Mutating a minibinder against an SDR family oxidoreductase

The site on this target, an SDR family oxidoreductase from Actinomycetes, posed a mixed chemical problem. A largely hydrophobic β-strand lay beside helices bearing both polar and nonpolar side chains, so a binder faced backbone groups seeking hydrogen bonds right next to greasy surface. All structures and effects on binding described here were computed, not measured.

Target sequence, possibly one domain of the protein: MTLSEQLPSDARIAVVTGASSGIGEATARQLATQGYHVVIGARRVDRLEKLASEIGGTALQLDVTDEDSVAAFTAVIPRASVLINNAGGAKGLAPVIDADLDDWRWMWETNVLGTLRVTKALLPKLIESGDALVVTITSVAAFEAYD

Starting minibinder, 75 residues: RIQTINIIIDEFPDGSLQATLRNGDDPVSVHVDDTDPDNYVGVVIDIDDDDITITIIIKDKDGNILDSKSITLLR

The two are predicted to dock like this:
Amino acid sequence: MTLSEQLPSDARIAVVTGASSGIGEATARQLATQGYHVVIGARRVDRLEKLASEIGGTALQLDVTDEDSVAAFTAVIPRASVLINNAGGAKGLAPVIDADLDDWRWMWETNVLGTLRVTKALLPKLIESGDALVVTITSVAAFEAYD
Amino acid sequence: RIQTINIIIDEFPDGSLQATLRNGDDPVSVHVDDTDPDNYVGVVIDIDDDDITITIIIKDKDGNILDSKSITLLR
């Protein structure tokens, strides 16, 4: 069953990925207070169901590293005017010499490619909205300097 | 028409945070200090016809707001 069967035809929809984490959860709650129907997606659906109930939103399983998961997630969303890319993060605080390459591959797959997969899949719906906003939130582990 | 905003949150080994925003190509910096690893960051996005206000919030594990910084960007 798609959201178009459950929502008014004029409902504004915001999509938040990674909503089971603190940043994604806070963003989802705020968007709901602003009148958006919020579709929240993360790998851990059980944590999403409580949040969705509290904000009147929709919780769906989403693994941004899995194209079939992204396709299934986006297929039930009839329209979107806001996309918050928040799935991902930094792994490890270990010094570079102890770094695990699998953690770095995961960061690339999640932060870079995962963002692209979701944005690309929703792009027709974002364009159709006429006035879309895409926000991408990336947390990085710092050995990077700031100005 | 699609507006893009990129928010990069850098987490330092001492637990401190720095947020950098770009509205399209235009960089904007917001700084929040946090040295307690048990705290977490929230991002609040307030969307208006003309403006987008982004608030970076530091909360403790009980949900109390310890610090916040806001920036308003043109839509």
């Amino acid at each position: 069953m798609t959201l178009s069967e459950q929502l008014p035809s004029d409902a504004r929809i915001a999509v938040v990925t990674g909503a089971s984490s603190g940043i994604g959860e806070a963003t989802a709650r705020q968007l709901a207070t602003q009148g958006y129907h919020v579709v929240i997606g993360a790998r851990r659906v059980d944590r999403l169901e409580k949040l969705a109930s509290e904000i009147g939103g929709t919780a769906l399983q989403l693994d941004v590293t899995d194209e079939d998961s992204v396709a299934a997630f986006t297929a039930v969303i009839p329209r979107a005017s806001v996309l918050i890319n928040n799935a991902g993060g930094a792994k490890g605080l270990a010094p570079v010499i102890d770094a695990d390459l699998d953690d770095w591959r995961w960061m690339w797959e999640t932060n870079v490619l995962g963002t692209l997969r979701v944005t690309k899949a929703l792009l027709p719906k974002l364009i159709e909205s006429g006035d879309a906003l895409v926000v991408t939130i990336t947390s990085v582990a710092a050995f990077e300097a700031y100005d | 028409r699609i507006q893009t905003i990129n928010i990069i949150i850098d987490e330092f080994p001492d637990g401190s945070l720095q947020a950098t925003l770009r509205n399209g190509d235009d960089p904007v910096s917001v700084h929040v200090d946090d040295t307690d690893p048990d705290n977490y960051v929230g991002v609040v996005i307030d969307i208006d016809d003309d403006d987008i206000t982004i608030t970076i919030i530091i909360k403790d594990k009980d949900g109390n707001i310890l610090d916040s910084k806001s920036i308003t960007l043109l839509r």

In the starting model, binder strand 1 paired backbone to backbone with the target from Ala132 to Ala142, while strand 4 lay along the target helix bearing Ile23, Thr27, Gln30 and Gln34. Each variant was made from the best design at that point, called the parent sequence.

I7Q ranked far lower than the starting design. Binder Ile7, in strand 1, had rested against target Val135 and Ile137. Glutamine kept the backbone hydrogen bonds to Thr136 and Thr138 and still met Ile137, but lost Val135. The likely cost was placing a polar amide among hydrophobic side chains.

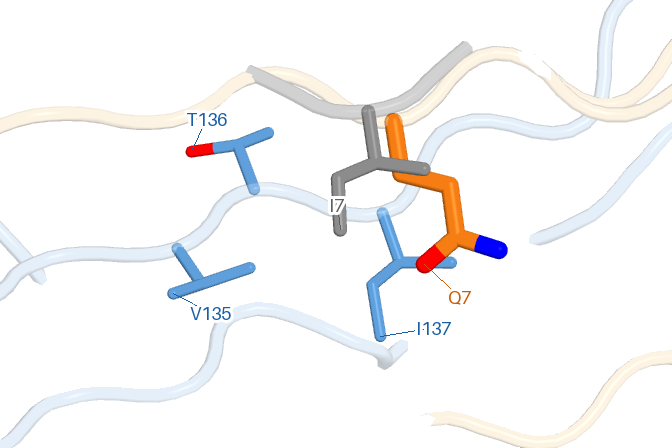
I7Q beside target Val135, Thr136 and Ile137, with the old side chain gray, the new one orange and target residues blue. These views use one predicted model apiece and draw its polar contacts as dashes; the text follows the consensus of the predictions, so the two can differ.

D10W left the ranking about level. Binder Asp10, in strand 1, had only grazed target Val140, whereas tryptophan settled against it. The added contact brought no evident benefit, and the mutation was not kept.

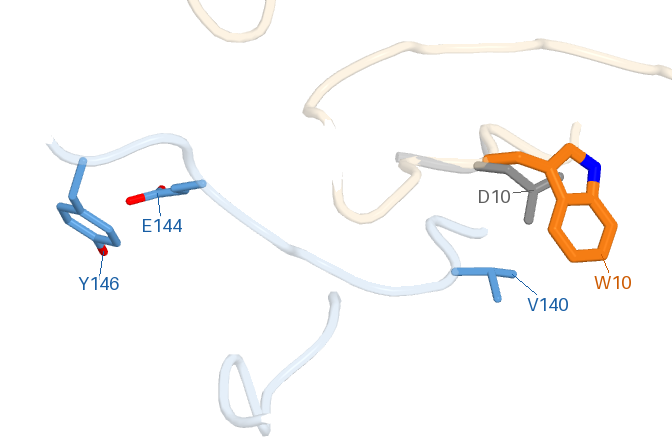
D10W with target Val140, Glu144 and Tyr146.

N6W also made little difference to the modelled interaction. Binder Asn6 had brushed target Thr136, and the indole made fuller contact, while binder Ile8 gained contact with target Thr138. Covering these threonines seemed to offer little, and the parent sequence stayed as it was.

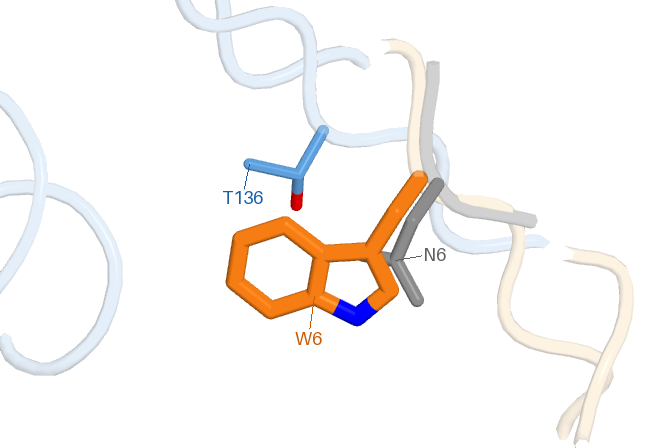
N6W next to target Thr136.

I2F+Q18V+I52W ranked about the same as the parent sequence and was set aside. Binder Phe2 kept target Val134 but exchanged Ala132 for Leu123 and Leu126. In strand 5, Trp52 reached target Asp131 and Ala132 as well as Leu133, while position 18 in strand 2 stayed off the interface. Losses elsewhere, including binder Ile45 against target Val135, may have offset the gains.

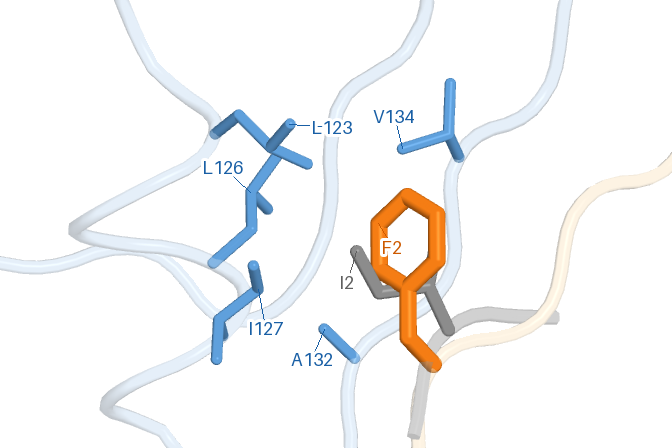
I2F among target Leu123, Leu126, Ile127, Ala132 and Val134.

With I45S, the modelled interaction got much weaker. Binder Ile45, in strand 4, had bridged Thr27 on the target helix and Val135 on the target strand. With serine the binder could not be placed reliably, which suggested that a small hydroxyl side chain could not replace the nonpolar bulk between them.

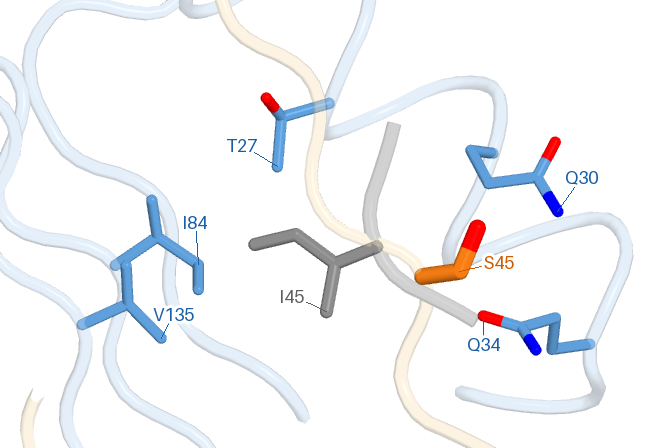
I45S laid onto the earlier design's pose, with target Thr27, Gln30, Gln34, Ile84 and Val135.

R1T+I7N+V41G fell far below the parent sequence. Binder Arg1 had paired with the backbone of target Ala132, Ile7 had covered Val135 and Ile137, and Val41 in strand 4 had leaned on target Ile23. No dependable arrangement of the complex emerged. A polar residue at position 7 echoed I7Q, though any of these mutations could have contributed.

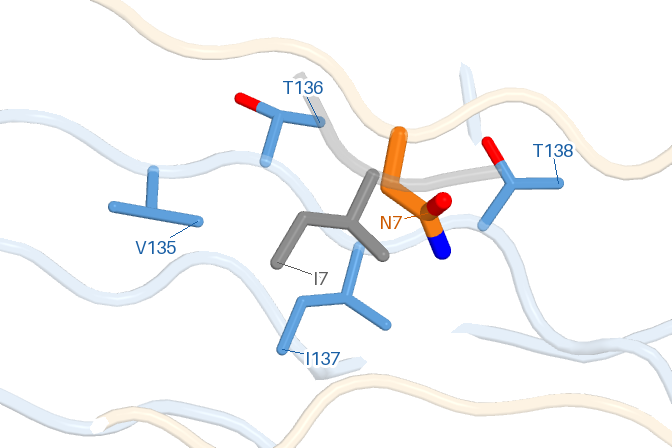
I7N with target Val135, Thr136, Ile137 and Thr138.

I5L+E11V+I45N likewise ranked far lower. Binder Ile5 had lain against target Leu133 and Val135, and Glu11 had made backbone hydrogen bonds to Val140 and Ala142. The variant's placement was too uncertain to read new contacts. Given I45S, putting asparagine between target Thr27 and Val135 was a plausible cause, but it was not tested alone.

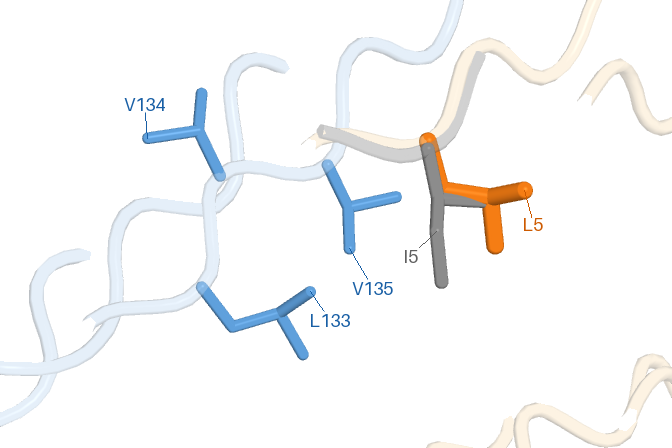
I5L near target Leu133, Val134 and Val135.

Q3H+T4I+E11P ranked higher and became the parent sequence. Binder His3 preserved the backbone bonds to target Ala132 and Val134 and the contact with Leu133, and Ile4, like threonine, only skimmed Val134. Pro11 gave up the backbone bonds to target Val140 and Ala142 and sat against Ala141. Proline lacks an amide hydrogen and may have suited the point where the target strand ended, but the gain could not be assigned to one mutation. Elsewhere, binder Ile2 picked up target Ile127.

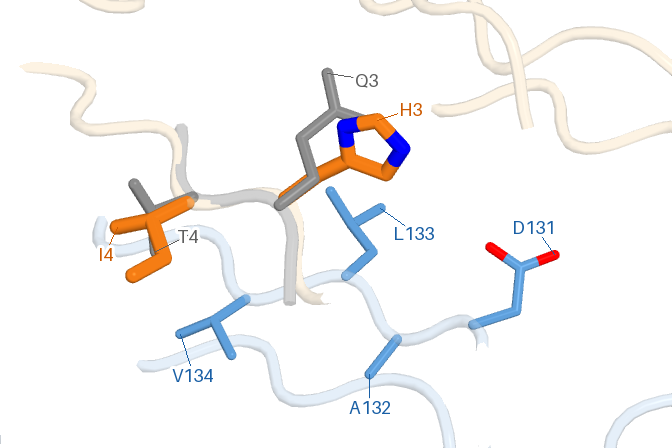
Q3H and T4I along target Asp131, Ala132, Leu133 and Val134.

F12R produced no clear change in rank and was not carried forward. In the new parent sequence, binder Phe12 had no consistent contact with the target, and arginine found none either, which probably explained why so different a side chain was tolerated.

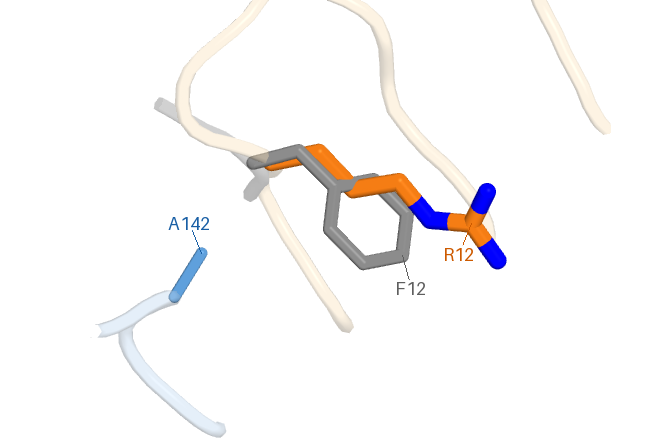
F12R with target Ala142.

I7N+I9Y+P11M made the modelled interaction much weaker. Along strand 1, binder Ile7 had contacted target Val135 and Ile137, Ile9 had met Ser139, and Pro11 had met Ala141. The variant had no trustworthy binding geometry. Polarity at position 7 was again a suspect, although the bulky tyrosine or the loss of proline could also have mattered.

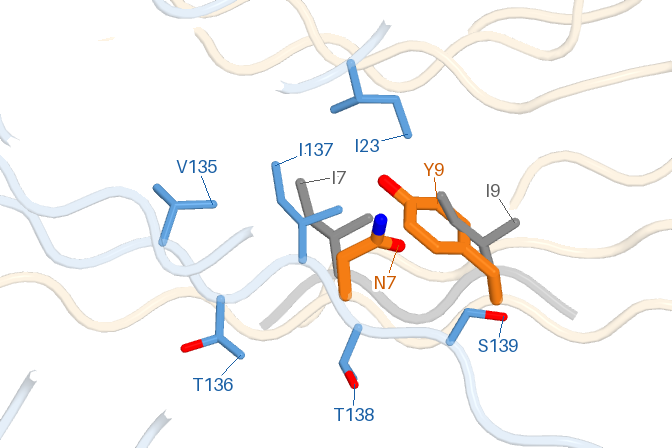
I9Y and I7N with target Ile23 and the stretch from Val135 to Ser139.

I47A ranked lower. Binder Ile47, in strand 4, had rested on target Tyr36 and made a backbone hydrogen bond to Gln34. Alanine lost that bond and scarcely reached target Tyr36 or Arg12. Binder Ile45 gained contacts with target Leu31 and Leu133, but these apparently did not make up for the shorter side chain.

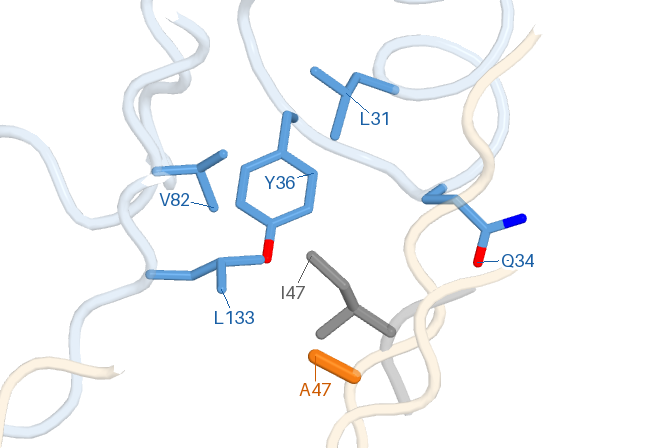
I47A among target Leu31, Gln34, Tyr36, Val82 and Leu133.

I5L alone ranked level with the parent sequence and was not adopted. Like isoleucine, binder Leu5 bonded to the backbone of target Val134 and Thr136 and lay against Val135. This tolerance suggested that I5L had not driven the earlier drop with I5L+E11V+I45N, although the parent sequence had since changed.

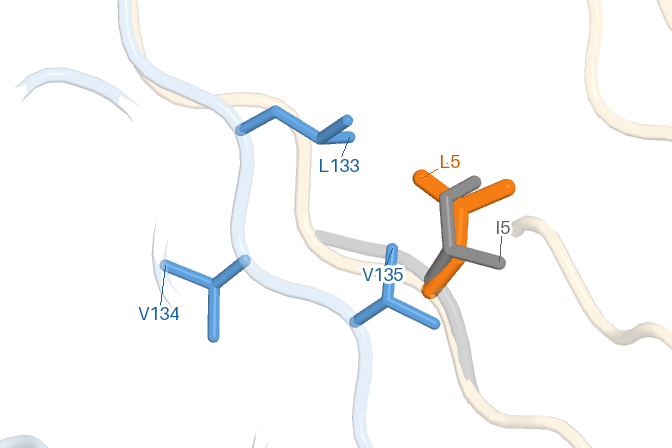
I5L alongside target Leu133, Val134 and Val135.

For I5Q+F12Y+I47A, the ranking dropped sharply. Binder Gln5 retained the backbone pairing but lost target Val135, Tyr12 made no lasting contact, and Ala47 again barely reached target Tyr36. The drop exceeded that of I47A alone, pointing to an added cost from polarity at position 5 without isolating it.

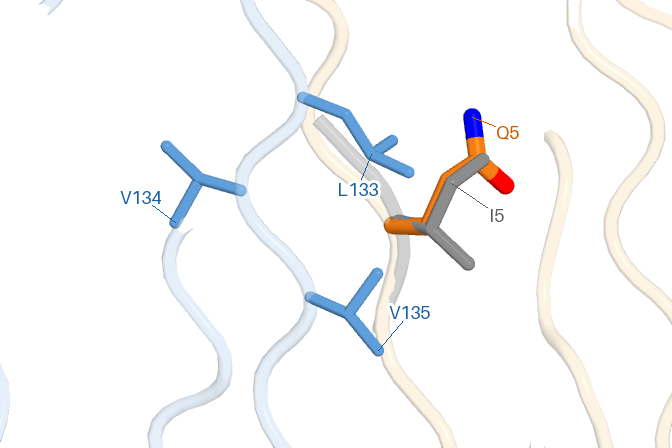
I5Q with target Leu133, Val134 and Val135.

With I57L the modelled interaction got stronger, and this variant became the parent sequence. Neither isoleucine nor leucine at this position in binder strand 5 made sustained contact with the target, so the contacts did not explain the gain. An effect on the binder's own packing was one possibility.

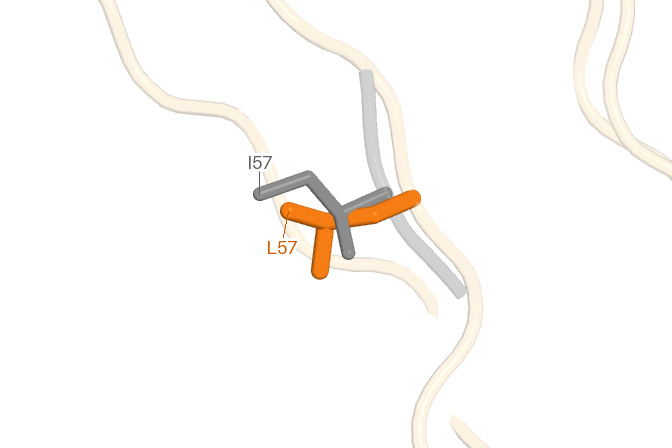
I57L, with no target residue close enough to be drawn.

N6H+V41Y+I45T ranked far lower. Binder His6 remained at the fringe of target Thr136, and Tyr41 pressed on target Ile23, which valine had only grazed in this parent sequence. Thr45 lost the backbone hydrogen bonds to target Gln30 and Gln34 and touched the helix only lightly. That fitted the other polar replacements of Ile45, but the large ring at position 41 may have shared the blame.

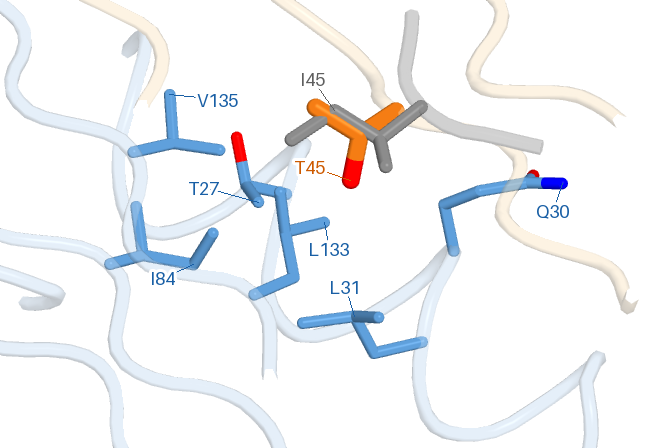
I45T among target Thr27, Gln30, Leu31, Ile84, Leu133 and Val135.

V41H weakened the modelled interaction greatly. Binder His41 lost even valine's light touch on target Ile23. Farther away, binder Ile5 lost target Val135, and Ile47 traded Tyr36 for Leu133. These distant changes suggested that valine helped to seat the binder's sheet, a role that glycine and tyrosine may also have filled poorly.

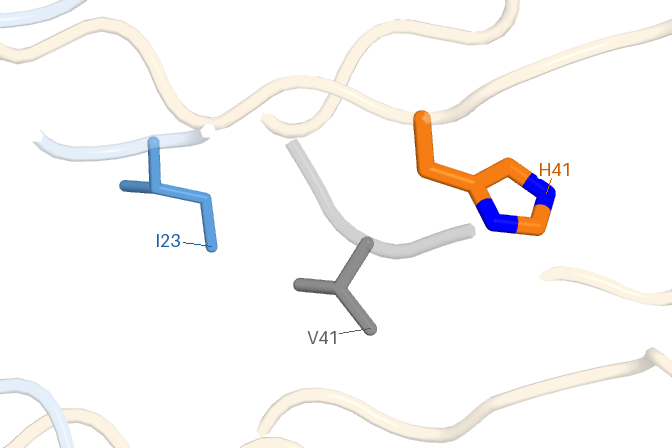
V41H near target Ile23.

The best design overall carried Q3H+T4I+E11P+I57L. It ranked far higher than the starting design, and its interface was predicted with confidence.

Final sequence: RIHIINIIIDPFPDGSLQATLRNGDDPVSVHVDDTDPDNYVGVVIDIDDDDITITILIKDKDGNILDSKSITLLR

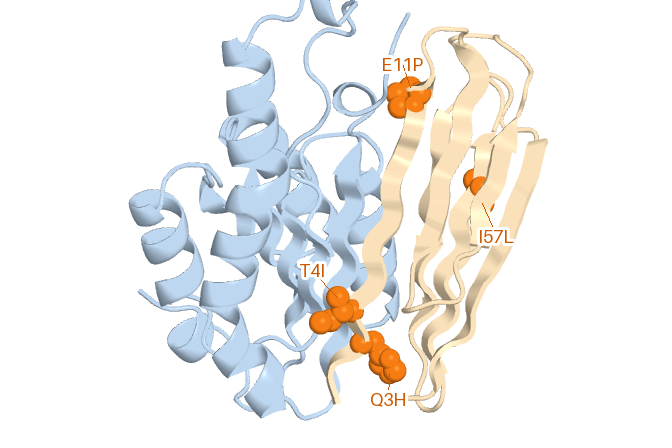
The whole final complex, with the target pale blue, the binder pale orange and side chains that differ from the start as orange spheres.

The predictions favored a binder whose first strand paired with the target backbone from Gly130 to Thr138 and presented aliphatic side chains to target Val135 and Ile137. That meant isoleucine or leucine at binder position 5 and isoleucine at 7, since backbone pairing alone did not preserve the ranking. Along the target helix and Tyr36, they favored valine at binder position 41 and isoleucine at 45 and 47. His3, Ile4 and Pro11 of the binder were favored as a group, and Leu57 individually, despite lying off the interface.

The changes to avoid, by these predictions, were polar residues at binder positions 7 and 45 and probably 5, shortening Ile47 to alanine, and histidine at 41, with glycine and tyrosine there also suspect. Extra aromatic contact at positions 6 and 10, or at 2 and 52 in combination, brought no predicted gain in binding.